# Side-chain swaps in a minibinder against a DUF433 domain-containing protein

The target is a DUF433 domain-containing protein from the Bacteroidota/Chlorobiota group, modelled with this sequence: MKTISYKNEIGFGIYTIPDISRLLKVDRRKVTRYISEYWDEKIGRKLFSDTYSWSVNQRNKAVNFYVLIELFTFFKLQEIGVRAKTILKARGSISKELGFDYPFASSQLLTDGKKIWYQFEDDIVNADGTSQTNFVQIIESFASKVDFLDNSLAQRLWPFGKDRNIVVDPHHQFGQPVIKGTNINAEVIFSMFKSGEPTSSLAILYDLTEAEINDAINFYRSAA

The starting design is a 64-residue minibinder: MKEELEEMKKIVGYVDEEIERELEKFIEKNPEKIKDLLKNPEKKEERTEFVVKFVIFLKLKRSQ

Backbone model:
């Protein structure tokens, strides 16, 4: 019986529905529906007799980092007009080609704009007349926000881009956002800010710059 | 106890001091279960679910 790679391994992150909604800026109901309907039912149970998510109860689901990145990819393709049915079909084909259970988190796809274009060009071309510009922006979004090693699955996500101070690395804090180069949980910084701590005091307390403090605050202040 | 903590930290990944304290409390409640989960490779799925439930519990506690 084939198992879903990395699902039974802890060091690859734990992301709840609210986590994913905040990280990807997608409504919680849409995130829940896509995990349940696509990853768990149409892919997981059909191919593995298992689910991609952990469901602790009906309100508490979580996924690993690779499902998080696959959701990121899926939603980005939808932004440029690719239909969900087309994306799901392509995911199946690419999974077989690459031999990964997470094809939409692979460097072979996310760093290869030609492969993405050829896979989805019919939908992209039939979208509104800005499709080529939107396509370039999506490819640049992958490059600016996702790290890879050679021929690997995604290693890190940078919600504000690699030039800012918030990073999501599954090996830190169960994959929760931290300040780049540290083990400092960004949500803890935000919680202290909400309790009334000035940003200058937080910077001194954590031995961080105010820019780093402000990035943590802005990440959690943003609408989920 | 100390050995179980370090093995759990390796499985879970990098954790801060507050999470480490909660993990210690969690291990102390069920020391024989944790020892069994760590030594039995056939229980990898059960171990994963146990840790995931712990993390979800932590997130619910922090949101209060």
């Amino acid at each position: 019986m084939k198992t879903i790679s990395y699902k039974n391994e802890i060091g690859f992150g734990i992301y709840t529905i609210p986590d994913i909604s905040r990280l990807l800026k997608v409504d919680r109901r849409k995130v829940t529906r896509y995990i349940s309907e696509y990853w768990d039912e149409k892919i997981g149970r059909k191919l593995f007799s298992d689910t991609y998510s952990w469901s602790v109860n009906q309100r508490n689901k979580a996924v690993n980092f690779y499902v998080l990145i696959e959701l990121f990819t899926f939603f980005k393709l939808q932004e440029i007009g690719v239909r969900a049915k087309t994306i799901l079909k392509a995911r199946g084909s690419i999974s077989k080609e690459l031999g990964f259970d997470y094809p939409f988190a692979s460097s072979q796809l996310l760093t290869d704009g030609k492969k993405i274009w050829y896979q989805f060009e019919d939908d992209i071309v039939n979208a509104d007349g800005t499709s080529q510009t939107n396509f370039v922006q999506i490819i640049e979004s992958f490059a600016s926000k996702v790290d890879f090693l050679d021929n690997s699955l995604a290693q890190r996500l940078w919600p504000f881009g690699k030039d800012r101070n918030i990073v999501v690395d599954p090996h830190h804090q169960f994959g929760q956002p931290v300040i780049k180069g540290t083990n400092i949980n960004a949500e803890v910084i935000f919680s202290m800010f909400k309790s009334g701590e000035p940003t200058s005091s937080l910077a001194i307390l954590y031995d961080l710059t105010e820019a780093e403090i402000n990035d943590a605050i802005n990440f959690y202040r943003s609408a989920a | 106890m100390k050995e179980e903590l370090e093995e759990m930290k390796k499985i879970v990944g990098y954790v801060d001091e507050e999470i480490e304290r909660e993990l210690e409390k969690f291990i102390e409640k069920n020391p024989e279960k944790i020892k069994d989960l760590l030594k039995n490779p056939e229980k990898k799925e059960e171990r994963t679910e146990f840790v995931v439930k712990f993390v979800i519990f932590l997130k619910l506690k922090r949101s209060q």

The site combines nonpolar target residues (Ile10, Ile14, Trp54, Val56 and Phe174) with polar ones such as Asn8, Thr16, Asp19 and Gln176, mostly in loops. The binder lays its fourth helix across this surface, with further contacts from its first two helices and the loop between them.

All structures and binding outcomes described here come from computational prediction, not measurement. Each candidate carries one or more swaps and is compared with the reference, the best design up to that point.

(1) Y14F, in the binder's first loop, is predicted to be harmless. Tyr14 rests against target Asn183, whereas phenylalanine, lacking the hydroxyl, only grazes target Gln173. Neither the hydroxyl nor the Asn183 contact appears to matter much, and the starting design remains the reference.

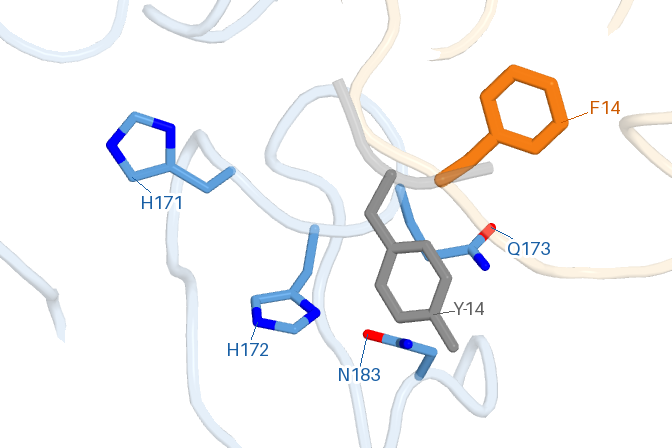
Y14F beside target His171, His172, Gln173 and Asn183, with the old side chain in gray, the new one in orange and target residues in blue. Dashes in these pictures mark polar contacts in a single prediction; the text follows the consensus of the predictions, so the two can differ.

(2) T48Y, in the fourth helix, is predicted to bind worse and is dropped. Binder Thr48 hydrogen-bonds to the backbone of target Asn8 and fits against Asn8, Ile10 and Trp54. Tyrosine lies along target Asn8, Glu9 and Ile10 without that bond, and binder Val51 loses touch with Ile10. The ring probably carries its hydroxyl too far out to replace that of threonine.

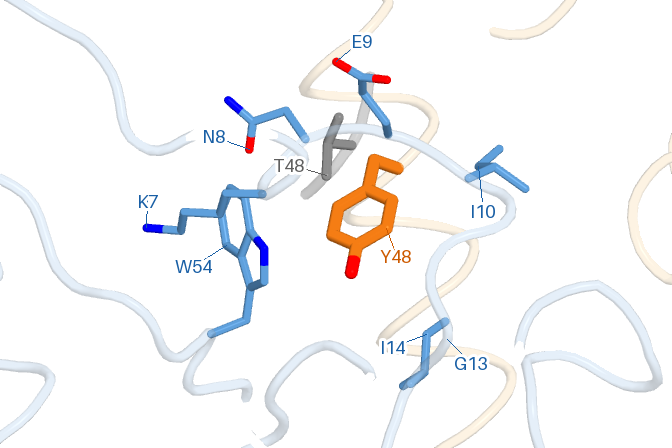
T48Y among target Asn8, Glu9, Ile10 and Trp54.

(3) With Y14L + D16H + T48Y, predicted affinity falls. The first two swaps lie in the loop, where binder Asp16 has no consistent partner on the target. This candidate cannot be placed reliably, so its contacts offer no explanation. T48Y is unfavorable alone and may contribute, but the effects of the loop swaps cannot be separated, and none of the three is kept.

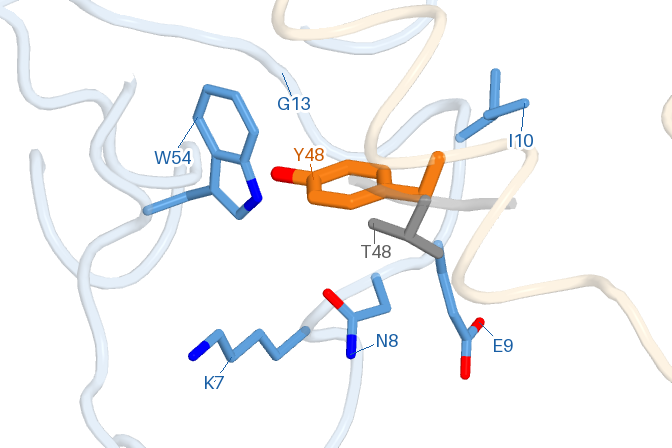
The T48Y swap of this candidate, with target Asn8, Glu9, Ile10 and Trp54.

(4) T48L is computed to be unfavorable and is set aside. The resulting complex is too uncertain to interpret, but a leucine side chain cannot reproduce the hydrogen bond from binder Thr48 to the backbone of target Asn8. Together with the tyrosine result, this suggests that added bulk is a poor substitute for that bond.

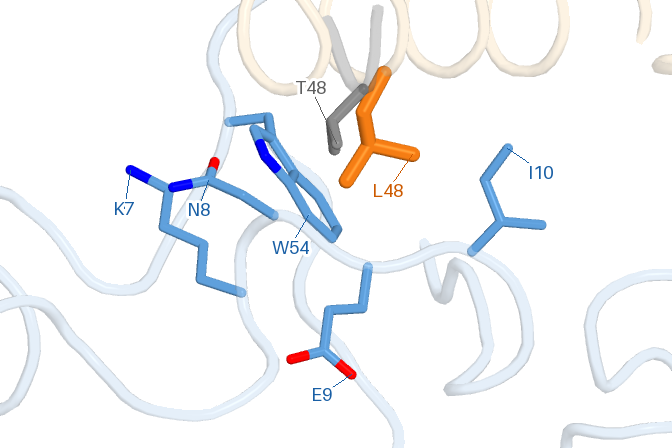
T48L with target Lys7, Asn8, Glu9, Ile10 and Trp54.

(5) G13H leaves predicted affinity about where it was. Gly13, in the binder's first loop, makes no lasting contact, and histidine merely brushes target His171. So marginal a contact seems to add little, and the reference keeps its glycine.

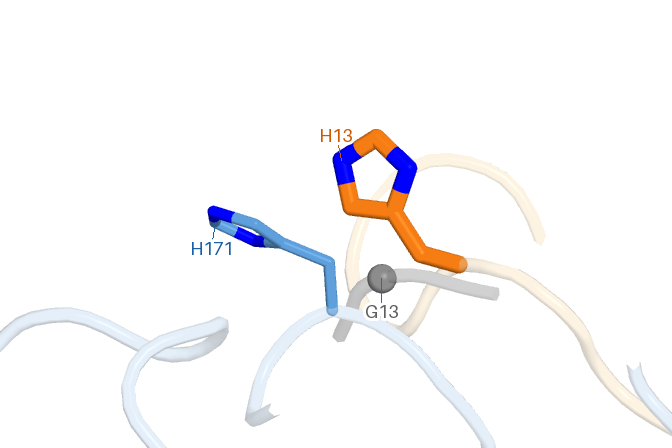
G13H near target His171.

(6) T48N is predicted to be harmless, though it does not displace the reference. Asparagine preserves the hydrogen bond to the backbone of target Asn8 and the packing against Asn8 and Ile10, while giving up Trp54. Set beside tyrosine and leucine, it implies that binder position 48 needs a small polar group able to reach the target backbone more than it needs the tryptophan contact.

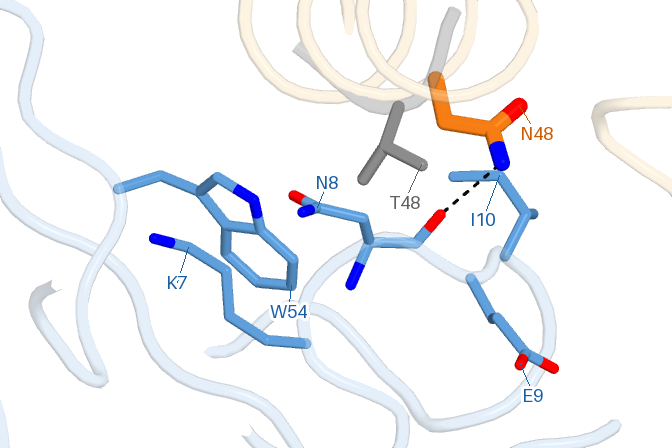
T48N beside target Asn8, Ile10 and Trp54.

(7) K59I, late in the fourth helix, is predicted to boost binding. Binder Lys59 forms a salt bridge with target Asp19 and touches Thr16 and Gln176; isoleucine retains only Gln176. Elsewhere, binder Ile56 meets target Thr16, and binder Arg62 and Ser63 gain hydrogen bonds to target Gln173 and Glu187, respectively, while binder Ile11 loosens from target Ile10. Stripping water from a charged group is costly, so the salt bridge may not repay its price, and a compact nonpolar residue may let the helix settle better. This candidate becomes the reference.

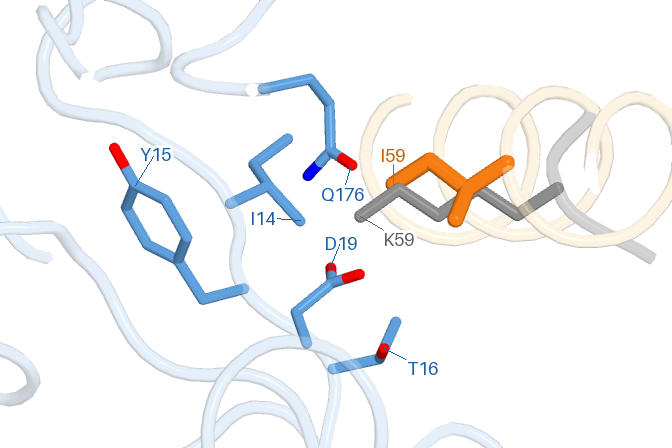
K59I with target Ile14, Thr16, Asp19 and Gln176.

(8) I11F + V55M + I56Y is predicted to bind far worse and is discarded. In the reference, Ile11 of the first helix just reaches target Ile10. On the fourth helix, Val55 sits against target Ile14 and Phe174, and Ile56 against target Thr16, Val56 and Ala62. All three swaps enlarge a side chain, making crowding plausible, but no dependable pose emerges and no single swap can be blamed.

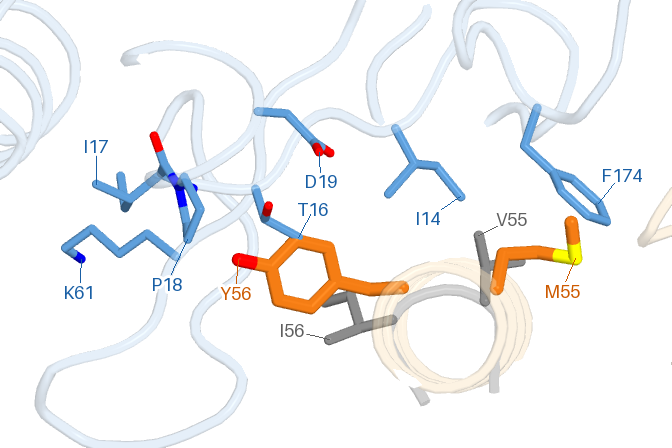
I56Y and V55M laid onto the earlier design's pose, with target Ile14, Thr16, Asp19 and Phe174.

(9) Y14T is computed to be neutral and is not adopted. In the current reference, binder Tyr14 hydrogen-bonds to target Gln173 and leans on Gln173 and Asn183. The shorter threonine finds no regular partner, and the binder takes a different pose. The ring again appears dispensable, although the changed pose complicates the comparison.

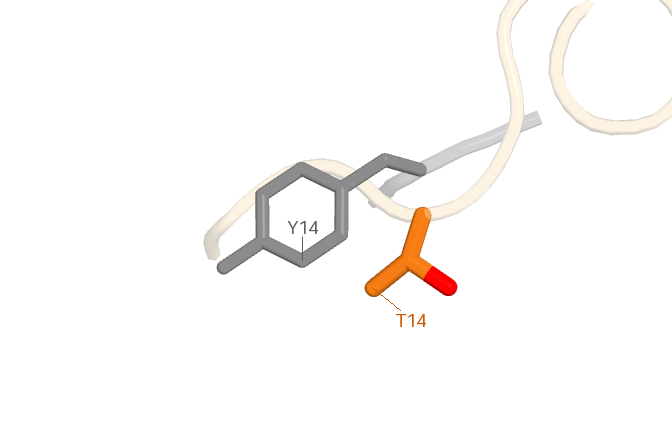
Y14T with the old binder laid onto the new pose and no target residue close enough to be drawn.

(10) With V55I, predicted affinity rises. Isoleucine keeps the branched shape of valine and adds one carbon, reaching target Ile10 while holding Ile14 and Phe174. Binder Ile59 now meets target Ile14, and binder Leu60 takes over from Ile56 against target Thr16. Binder Glu45 also gains a hydrogen bond to target Asn8 and no longer lies near the like charge of target Asp50. The modest enlargement probably fills spare nonpolar space, and it is carried forward in the new reference.

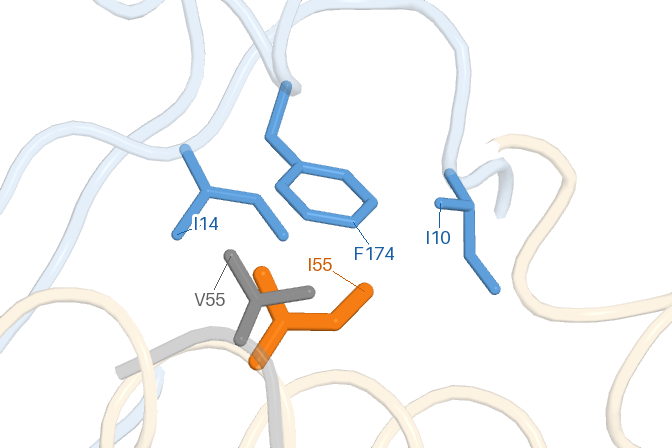
V55I among target Ile10, Ile14 and Phe174.

(11) I56L is predicted to be very harmful. Leucine touches the same target residues as isoleucine (Ile14, Val56 and Ala62), so its own contacts do not explain the loss. However, binder Ile59 and Leu60 both lose target Thr16, and binder Glu45 again approaches target Asp50. Moving the branch point of the side chain may alter how the whole helix sits. The binder keeps Ile56.

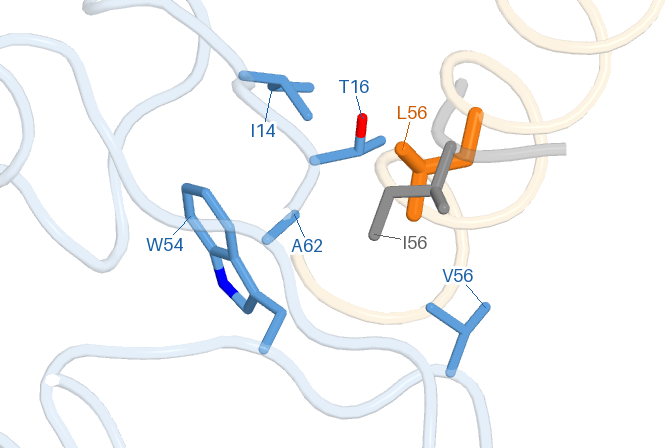
I56L with target Ile14, Thr16, Trp54, Val56 and Ala62.

(12) I59H is predicted to diminish binding sharply and is rejected. Binder Ile59 nestles against target Ile14, Thr16 and Gln176, whereas histidine makes only glancing contact with Thr16. The pose shifts, bringing binder Thr48 onto target Trp54 but separating binder Tyr14 from target Gln173 and Phe174. A flat, polar ring seems ill suited to the space that isoleucine fills.

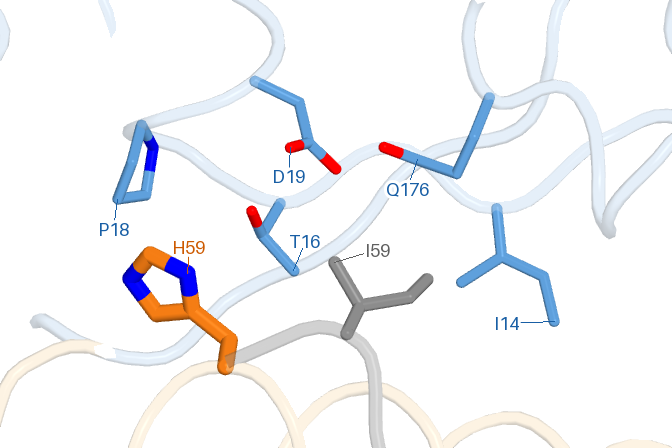
I59H beside target Ile14, Thr16, Asp19 and Gln176.

(13) R62P, near the end of the fourth helix, is computed to be strongly unfavorable. Binder Arg62 only skims target Gln173, Asn185 and Glu187 in this reference, and proline has no stable contact. The losses spread: binder Tyr14 leaves target Phe174, binder Ile59 leaves target Thr16, and binder Glu45 loses its hydrogen bond to target Asn8 and nears Asp50. Because proline lacks the amide hydrogen used in helical bonding, a distorted helix is a likelier cause than the loss of arginine's light contacts. The reference is unchanged.

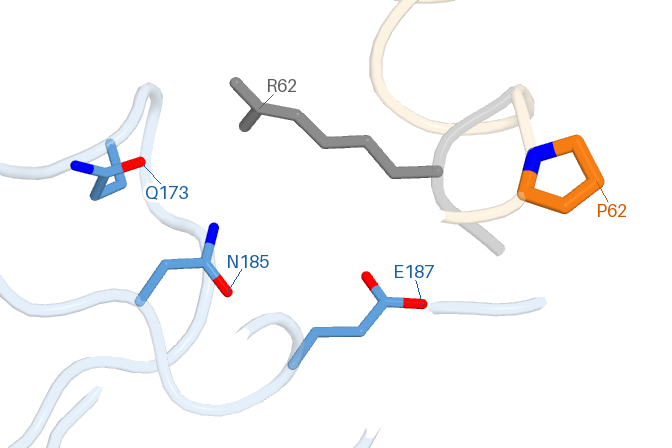
R62P near target Gln173, Asn185 and Glu187.

(14) E45D + T48N + V52I, all in the fourth helix, is predicted to be helpful. Binder Asp45 still touches target Asn8 but lacks glutamate's hydrogen bond, while binder Asn48 maintains the bond to the Asn8 backbone. Binder Ile52 adds target Asn8 and Ile10 to valine's contacts with Ile14 and Trp54, and binder Ile56 now reaches Trp54 too. Fuller packing at position 52 is one possible reason, but V52I is not tested alone, so the gain belongs to the set. All three swaps enter the reference.

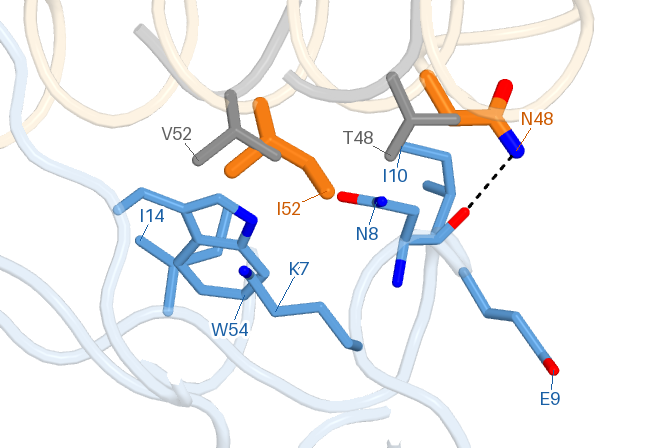
V52I and T48N with target Asn8, Ile10, Ile14 and Trp54.

(15) I59V is predicted to bind worse. Valine, one carbon smaller, keeps target Gln176 but falls short of target Ile14, and a new contact between binder Leu58 and target Phe174 does not compensate. Position 59 apparently needs reach as well as nonpolar character, so isoleucine stays.

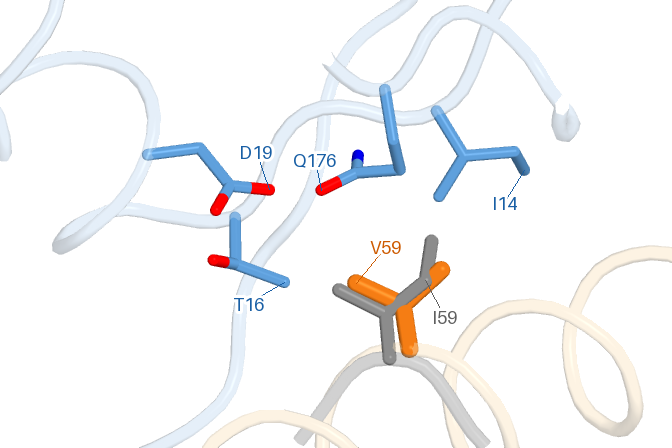
I59V with target Ile14, Thr16, Asp19 and Gln176.

(16) V51M, in the fourth helix, makes no clear difference to predicted affinity and is not retained. Valine and methionine both lie against target Ile10, which binder Ile11 now joins. Binder Tyr14 exchanges target Gln173 and Phe174 for contact with His172 and a backbone-to-backbone hydrogen bond with His171. Position 51 seems to have room for a longer, flexible side chain without profiting from it.

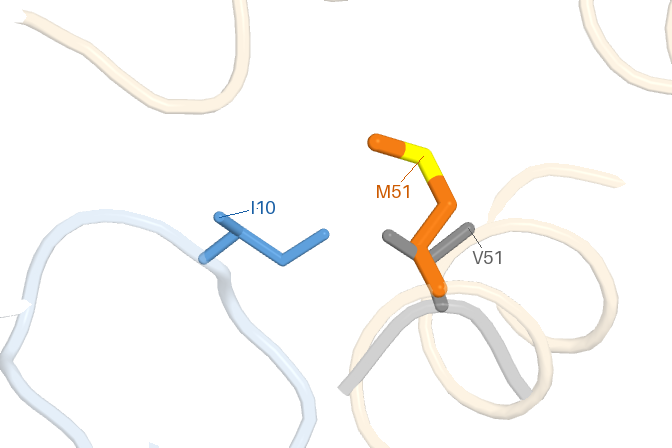
V51M beside target Ile10.

(17) With I59K, which restores the original lysine, predicted affinity falls steeply. Lysine regains the salt bridge to target Asp19, touches Thr16 and hydrogen-bonds to the backbone of Ile14. Lost are isoleucine's packing against target Ile14 and Gln176, the contact of binder Leu60 with target Thr16, and the bond from binder Ser63 to target Glu187. As in candidate 7, the seating of the helix end appears to outweigh an attractive charge pair, and the reference keeps Ile59.

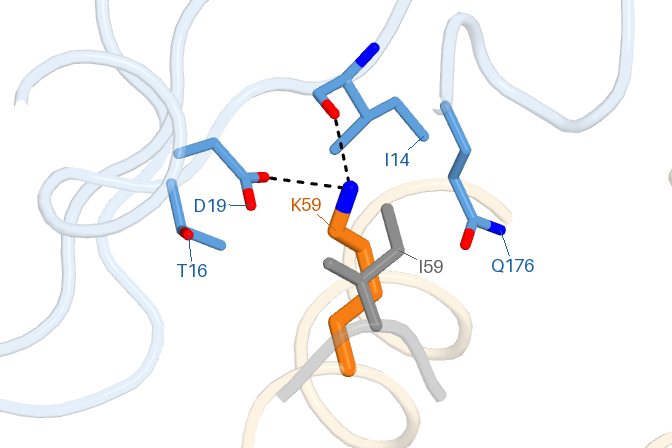
I59K among target Ile14, Thr16, Asp19 and Gln176.

(18) I56Q is predicted to be severely harmful and is dropped. Binder Ile56 spans target Ile14, Trp54, Val56 and Ala62, of which glutamine retains only Val56. Binder Tyr14 also loses its bond to target Gln173 and its contact with Phe174, and binder Ser63 its bond to target Glu187. A polar amide is probably a poor match for this nonpolar patch, and the earlier leucine result suggests that shape matters as well.

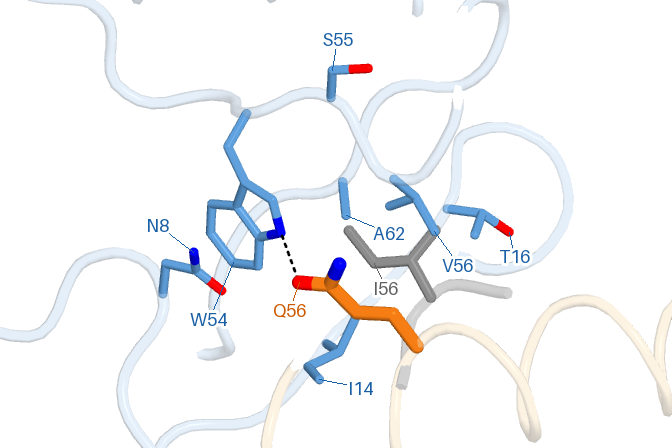
I56Q with target Ile14, Trp54, Val56 and Ala62.

The best design overall is candidate 14, which differs from the start by E45D + T48N + V52I + V55I + K59I. It is predicted to bind far better than the starting design, and its interface is modelled with confidence.

Its sequence is: MKEELEEMKKIVGYVDEEIERELEKFIEKNPEKIKDLLKNPEKKDERNEFVIKFIIFLILKRSQ

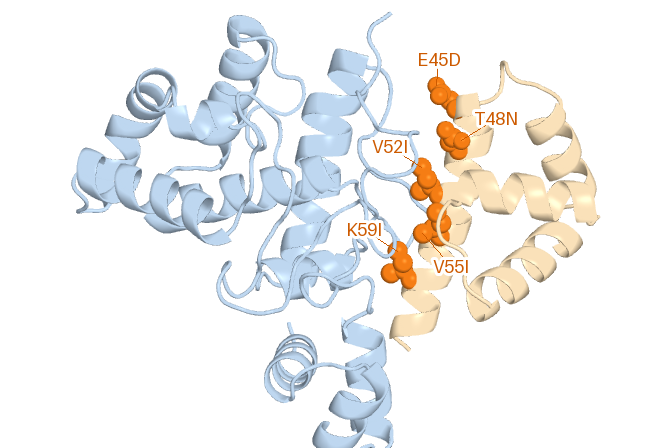
The whole final complex, with the target in pale blue, the binder in pale orange and the side chains that differ from the start as orange spheres.

The predictions favor a binder whose fourth helix presents a ridge of isoleucines, at positions 52, 55, 56 and 59, around target Ile14. Ile55 is preferred to valine, and Ile56 is strongly preferred to both leucine and glutamine. Ile59 is favored over valine and more strongly over histidine, and it outperforms lysine despite the salt bridge available at target Asp19. Ile52, like Asp45, is supported only as part of a combination.

Beside this ridge, the predictions favor a small polar side chain at binder position 48, threonine or asparagine, that can hydrogen-bond to the backbone of target Asn8. Binder positions 13, 14 and 51 tolerate the single swaps tried but gain nothing from them. The changes to avoid are tyrosine or leucine at 48, joint enlargement of 11, 55 and 56, polar or charged replacements at 56 and 59, and proline at 62.